# Mutating a minibinder against Hcp

Our target is the type VI secretion system needle protein Hcp.

Target sequence: MGSFRATLELGGKEYDVLYSNYEFSRNTDSKGKPSSSISGGRVSVTVESTEDTTAIEAMLNSQFKAVDGKIIYKKTEEDAKMKEIEFKNAYIVHYKETLDANNEVPMAIAMTFSAETITVGNAELDNRWPKV

Starting binder: SSPEERRAGKILLIILEEAEEHGQSPEEAWELAKNVGRPAARRLAERFSSGEEFVRYLKERYQ

In silico complex, binder last:
Amino acid sequence: MGSFRATLELGGKEYDVLYSNYEFSRNTDSKGKPSSSISGGRVSVTVESTEDTTAIEAMLNSQFKAVDGKIIYKKTEEDAKMKEIEFKNAYIVHYKETLDANNEVPMAIAMTFSAETITVGNAELDNRWPKV
Amino acid sequence: SSPEERRAGKILLIILEEAEEHGQSPEEAWELAKNVGRPAARRLAERFSSGEEFVRYLKERYQ
């Protein structure tokens, strides 16, 4: 069993993923049964920086323009897709770039997306945000 | 240490800090680190026997 590799596709660019996280949850009642709709649609991803500024420009210069993105996980030795996470109509709600001028470590960008639609394989959460 | 090893350690520290920020345990962070797509970083992560050892190493060496 080989290691895994993940890439982020965002804004026509591809980034090497160092960390990713997403979560779905809902409340339960006193009988342990679901008692709310599903909460989710946040995807956190940390990538190695490039000289490309497309993501921060989208966040700061086009604050109401949603973006689409995809995280692809592959088995390194087999180059076979293991899992795909797609998020649509998403806004960047957190952006942190870490700089280390004193060594050879690439700079890293941590981003959190708040997405209307998130798809994991064939499973989909659609938050159905108000349009107008 | 070598530039490659230092780079590997800094990558693992990034992963650890992101995992901690999202409420993940030392063991969960270590599992993520052992699967990163950077061979030198992955090999370094594989040297430990527990998530607690992994976290302690990174915090002591890279703060």

Every structure here, and every gain, loss or tie, comes from computation rather than measurement.

Candidate 1. If R6Q+A19R+G37E+R38K is tested, it should come out behind the incumbent, our best design so far. The starting binder's R38 forms salt bridges with target D16 and E48, while its A19 and G37 only graze the target and R6 makes no lasting contact. The mutant has no reliable pose, so we cannot tell which change is responsible.

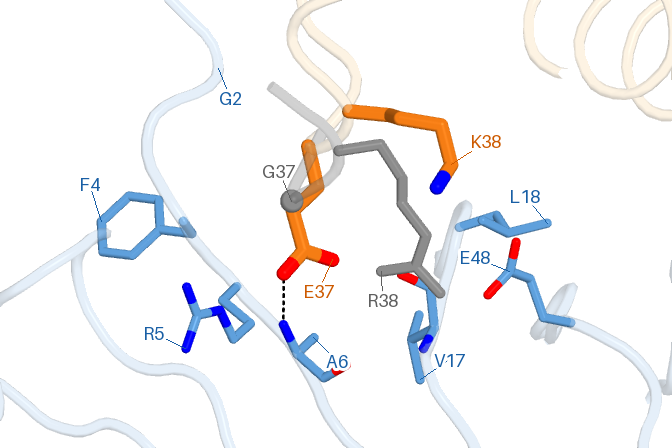
G37E and R38K near target F4, R5, L18 and E48, with old side chains gray, new ones orange and target residues blue. In every panel, a dashed line is a polar contact in that particular model; the text counts only contacts that most of the models share.

Candidate 2. The binder with S49E is predicted to match the incumbent. Neither serine nor glutamate keeps hold of the target from this loop. A backbone hydrogen bond appears between binder G37 and target F4, but brings no evident advantage, and we keep the starting design.

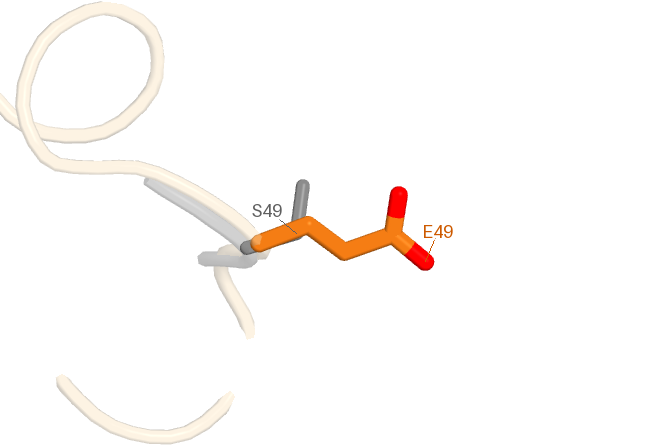
S49E, with no target residue close enough to draw.

Candidate 3. For L32F, the computed verdict is beneficial. Leucine, in the binder's second helix, rests against target Y19. Phenylalanine reaches both Y19 and L18, and binder A19 now settles against Y19 too. The broader aromatic side chain probably covers this hydrophobic patch more fully. We carry L32F forward.

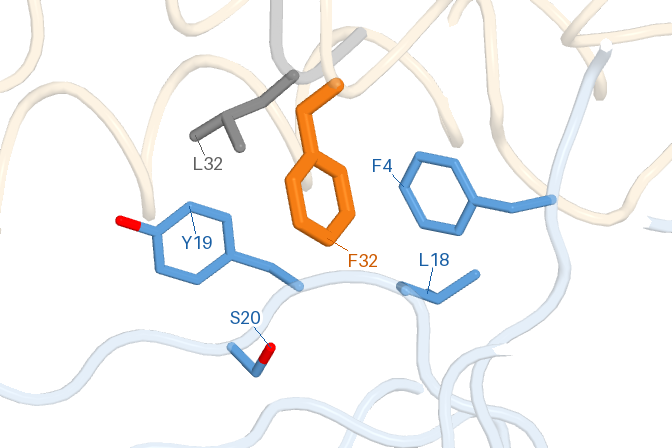
L32F beside target F4, L18, Y19 and S20.

Candidate 4. The short version for R6V+I11V+I15H+F32L: much worse predicted binding. In the incumbent, binder I15 and F32 lie against target L18, I11 brushes it, and R6 grazes target N103. Shrinking two of the side chains around L18 and making another polar plausibly undermines that patch, but with no dependable pose we cannot apportion blame.

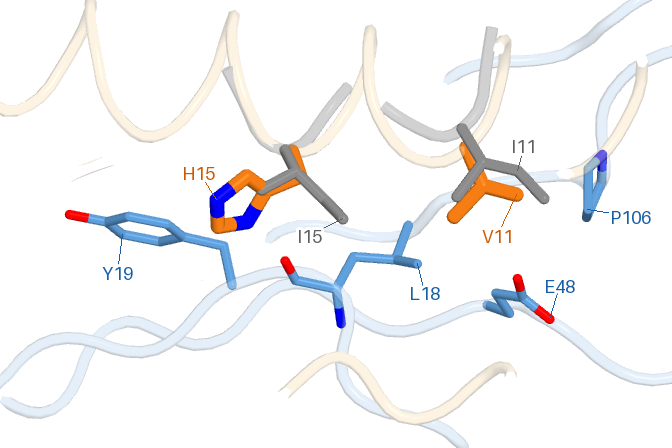
I11V and I15H near target L18, Y19, E48 and P106.

Candidate 5. What I11F does to predicted binding is reduce it sharply. The isoleucine, in the binder's first helix, only brushes target L18, so you might expect room for something larger. Yet phenylalanine leaves no convincing pose. Perhaps its rigid ring cannot fit between the helix and the target.

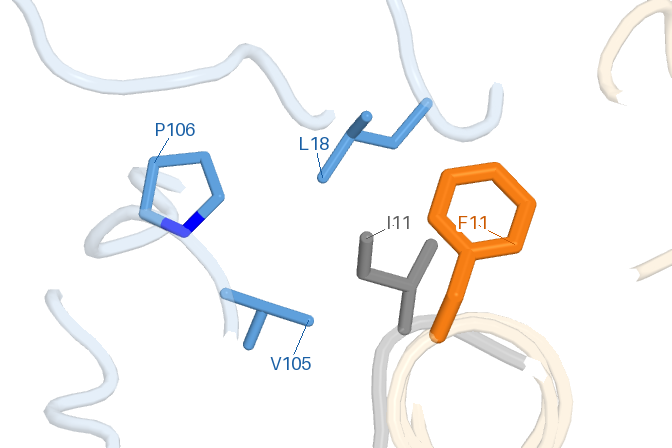
I11F near target L18, V105 and P106.

Candidate 6. Put E21M to the test, and it should fall behind the incumbent. The binder's glutamate forms a salt bridge with target K96, which uncharged methionine hardly reaches. Binder R7 also loses its bridge to target E48, while R7 and K10 pick up contacts with target E104. Those apparently fail to compensate.

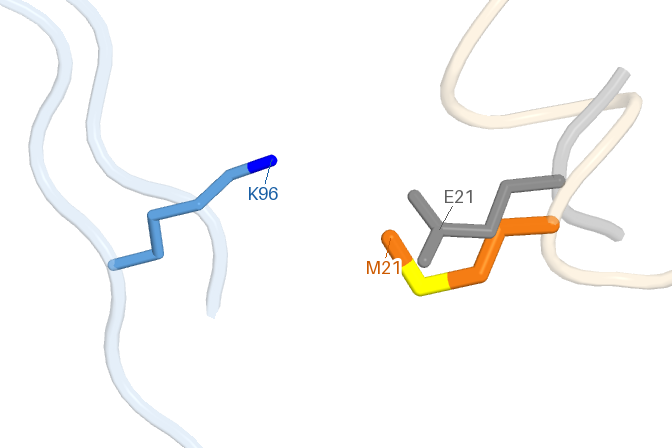
E21M beside target K96.

Candidate 7. The binder with G37R is predicted to outbind the incumbent by a wide margin. Glycine, in the loop after the second helix, scarcely meets target F4. Arginine lies against target D16 and forms a salt bridge with it, which seems to outweigh the nearby positive charge of target R5. Elsewhere, binder R7 gains a hydrogen bond to the backbone of target P106, and binder I11 meets target E48. G37R joins L32F in the incumbent.

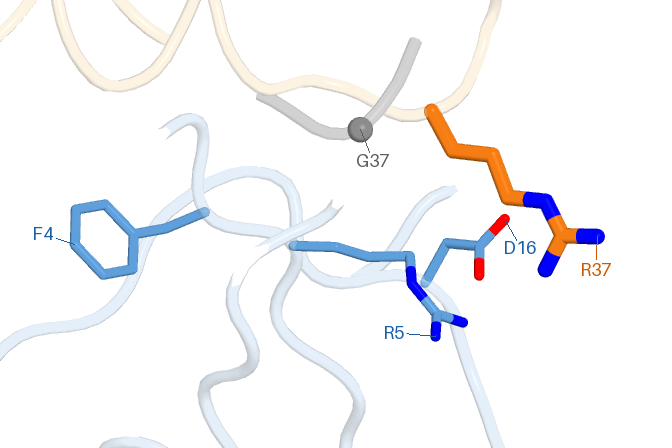
G37R beside target F4, R5 and D16.

Candidate 8. For S49E, now on this incumbent, the computed verdict is inconsequential. Once again, neither side chain makes a sustained contact with the target, so the added charge has no obvious partner. The serine stays.

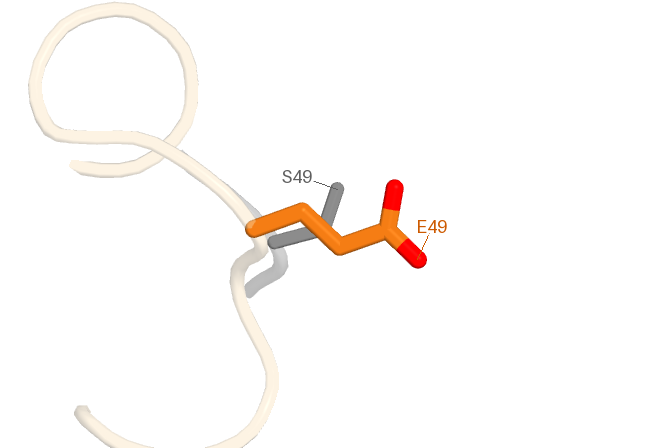
S49E, with no target residue within drawing range.

Candidate 9. The short version for P39E: no expected change in binding. Replacing a proline can alter the backbone's flexibility, but this position in the binder's third helix stays clear of the target with either residue. We keep the proline.

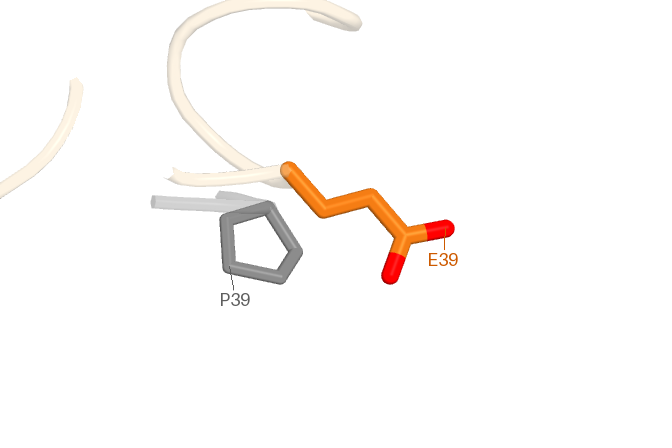
P39E, with no target residue near enough to show.

Candidate 10. What R43K does to predicted binding is essentially nothing. It exchanges one positive side chain for another, also in the third helix, and neither engages the target. The incumbent stands.

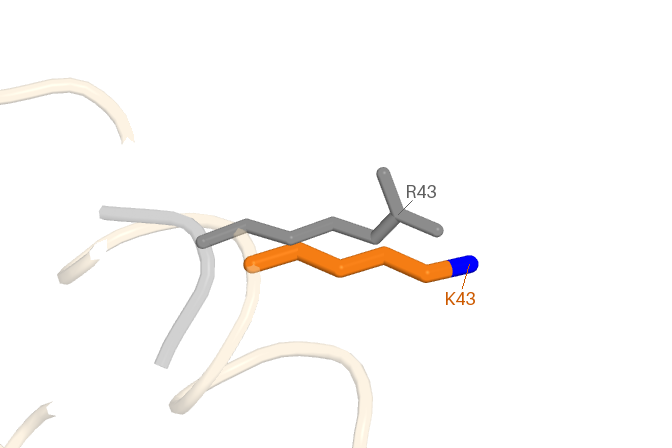
R43K, with no target residue close enough to appear.

Candidate 11. If I11L+E18F+A19L+V36W is tested, it should finish far behind the incumbent. Binder I11 now contacts target L18, E48 and M107, while binder E18 lies against target Y19 and T46 and bridges to K96. Binder A19 adjoins target Y19, and V36 grazes target L18. Lost charge and crowding are both plausible causes, but the mutant has no trustworthy pose to inspect.

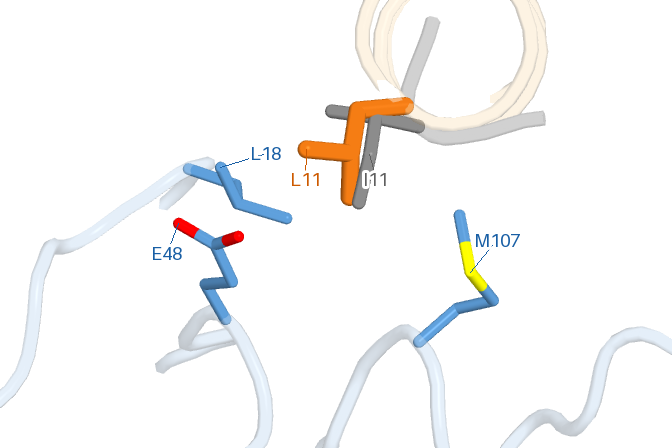
I11L beside target L18, E48 and M107.

Candidate 12. The binder with Q24D+S49E+L58V+R61N is predicted to outbind the incumbent. Only binder position 24, in the loop after the first helix, touches the target, and aspartate keeps glutamine's hydrogen bond and packing with target Y19. Binder F32 gains contact with target S20. These contacts do little to explain the gain, and although S49E was neutral alone, we cannot credit any one mutation. All four go forward.

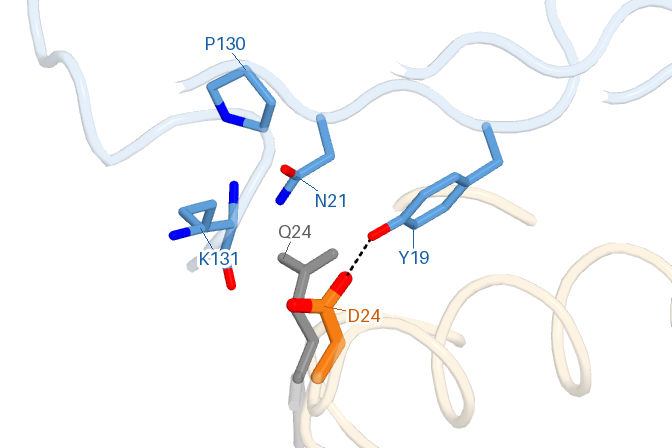
Q24D near target Y19, N21, P130 and K131.

Candidate 13. For I15V, the computed verdict is neutral. Valine is a carbon smaller, yet still rests on target L18, and binder V36 now contacts that leucine as well. Binder E18 gains a hydrogen bond to target T46, while binder N35 loses touch with target S3. A smaller hydrophobic residue seems sufficient, though we retain isoleucine.

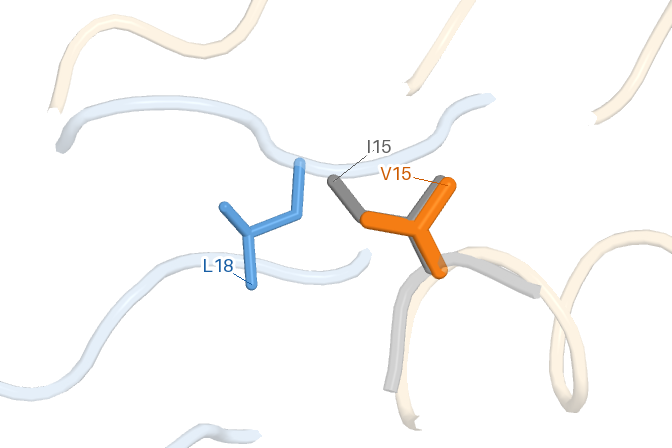
I15V beside target L18.

Candidate 14. The short version for I15N: binding is predicted to be far weaker. The isoleucine that sits on target L18 becomes a polar amide, and no credible pose remains. Since the similarly sized valine is tolerated, polarity is the likelier problem: a leucine side chain offers asparagine no hydrogen-bonding partner.

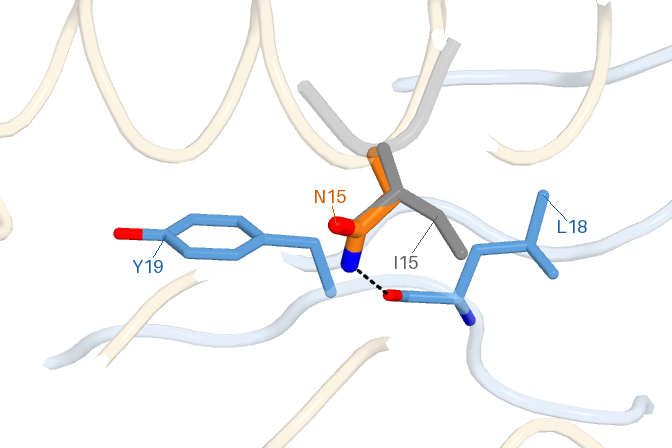
I15N near target L18 and Y19.

Candidate 15. What I14L does to predicted binding is reduce it. Both isomers contact target T98, M107 and A108. However, binder I11 loses its contact with target E48, and binder E18 no longer lies against target T46. Moving the side chain's branch point may subtly change how the first helix sits.

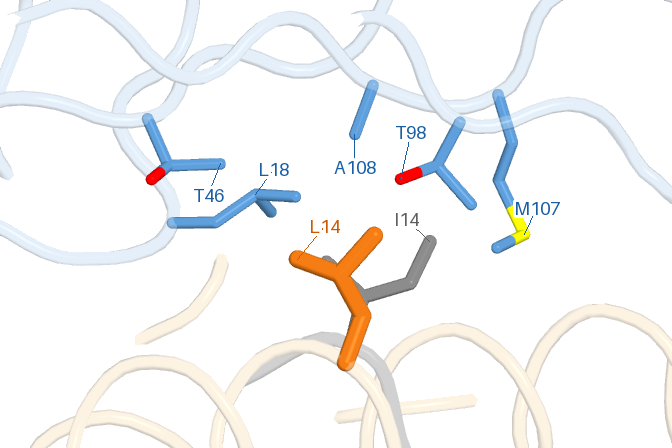
I14L among target L18, T46, T98, M107 and A108.

Candidate 16. Test R7F+A19M+E28D+E46D, and it should trail the incumbent badly. Binder R7 bridges to target E48, hydrogen-bonds to the backbone of target S49 and lies against M107. Phenylalanine instead meets target V105 and P106. Binder M19 still touches target Y19, and neither shortened acid makes steady contact. The pose moves, costing binder I11, D24 and F32 some packing. Losing the arginine is a reasonable suspect, but that change is not isolated.

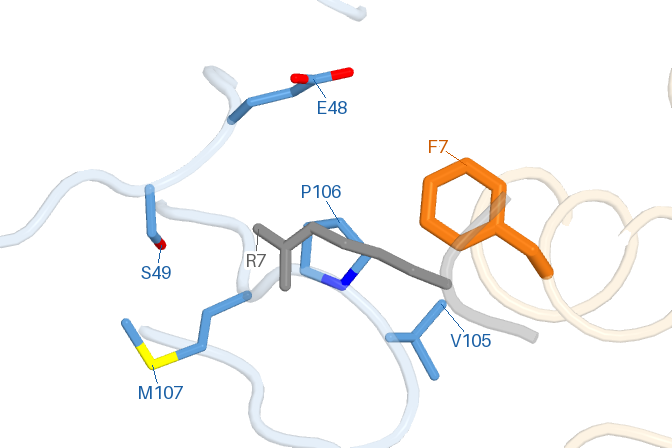
R7F near target E48, S49, V105, P106 and M107.

Candidate 17. The binder with E21D is expected to match the incumbent. The shorter aspartate gives up the salt bridge and hardly reaches target K96. Methionine loses that bridge too and fares worse, so the bridge alone cannot explain both results. Keeping a negative charge near the lysine may be enough. We stay with glutamate.

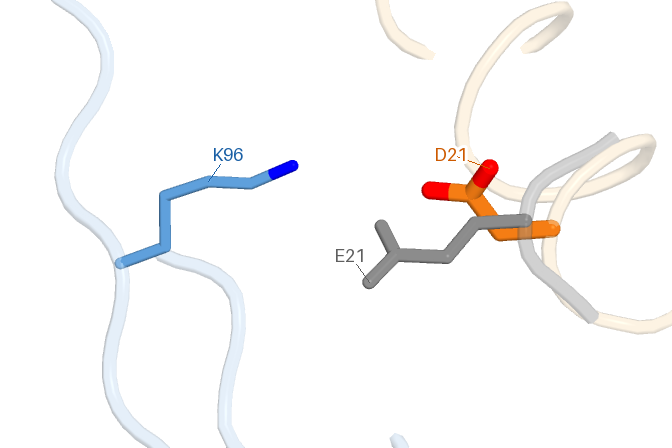
E21D beside target K96.

Candidate 18. For D24H+F32L+N35S+R38N, the computed verdict is strongly detrimental. Binder H24 preserves the contacts with target Y19, but L32 loses target S20. Binder S35 holds target F4 while dropping S3, and N38 reduces the salt bridge with target E48 to a hydrogen bond. Binder I11 and I14 also lose packing. New hydrogen bonds from binder E18 and H22 apparently cannot offset these combined losses.

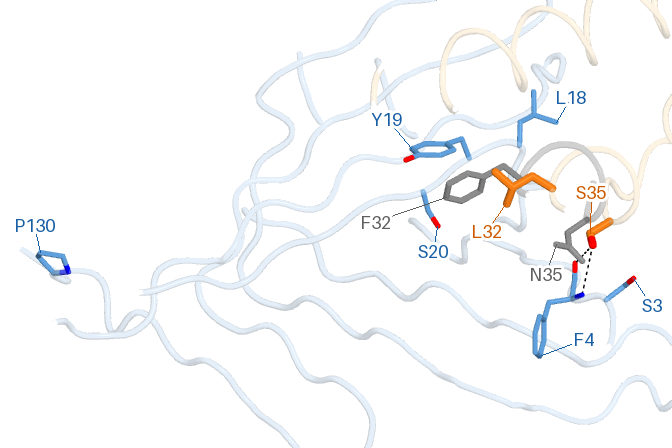
N35S and F32L near target S3, F4, L18, Y19 and S20.

Candidate 19. The short version for E28L: predicted binding stays about the same. This second-helix position holds no lasting target contact with either residue. Binder N35 and E46 make new contacts near the start of the target chain, without apparent benefit, so the incumbent stays.

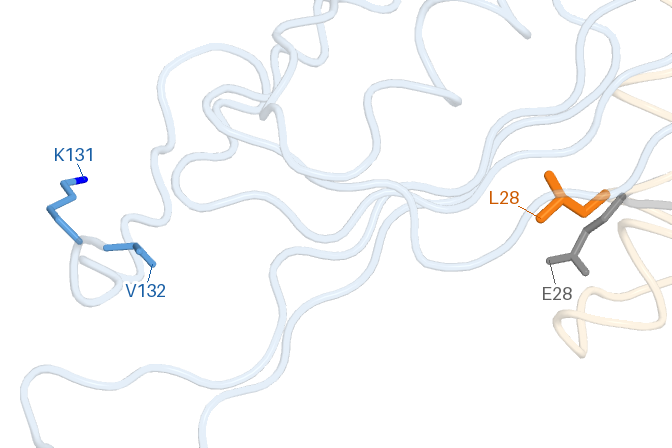
E28L near target K131 and V132.

Our best design is therefore candidate 12, which carries Q24D+L32F+G37R+S49E+L58V+R61N. It has a confidently modelled interface and is predicted to bind far better than the starting binder.

Final binder: SSPEERRAGKILLIILEEAEEHGDSPEEAWEFAKNVRRPAARRLAERFESGEEFVRYVKENYQ

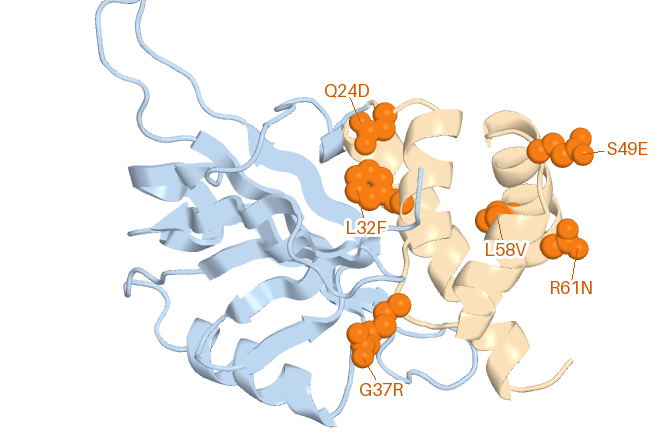
The final complex, with the target pale blue, the binder pale orange and side chains that differ from the start as orange spheres.

So what does Hcp want? The predictions favor hydrophobic cover over its exposed strands. Binder I11 and I15 sit on target L18, and I14 lies against target T98, M107 and A108. Isoleucine suits all three positions, with valine acceptable at 15. Target Y19 is a hub, contacted by binder E18, A19, H22, D24 and F32, and phenylalanine is preferred to leucine at 32.

Around that core, the predictions favor complementary charge. The clearest case is arginine at binder position 37, facing target D16. The final model also pairs binder R7 and R38 with target E48, binder K10 with target D100, and binder E18 and E21 with target K96, where either acid serves at 21. Binder H22 hydrogen-bonds to target S44, and binder N35 to the backbone of target F4, though neither is tested alone.

The predictions argue against phenylalanine at binder position 11, leucine at 14, asparagine at 15 and methionine at 21. They give little reason to pursue single changes at 28, 39, 43 or 49, where the side chains tried make no steady contact with Hcp.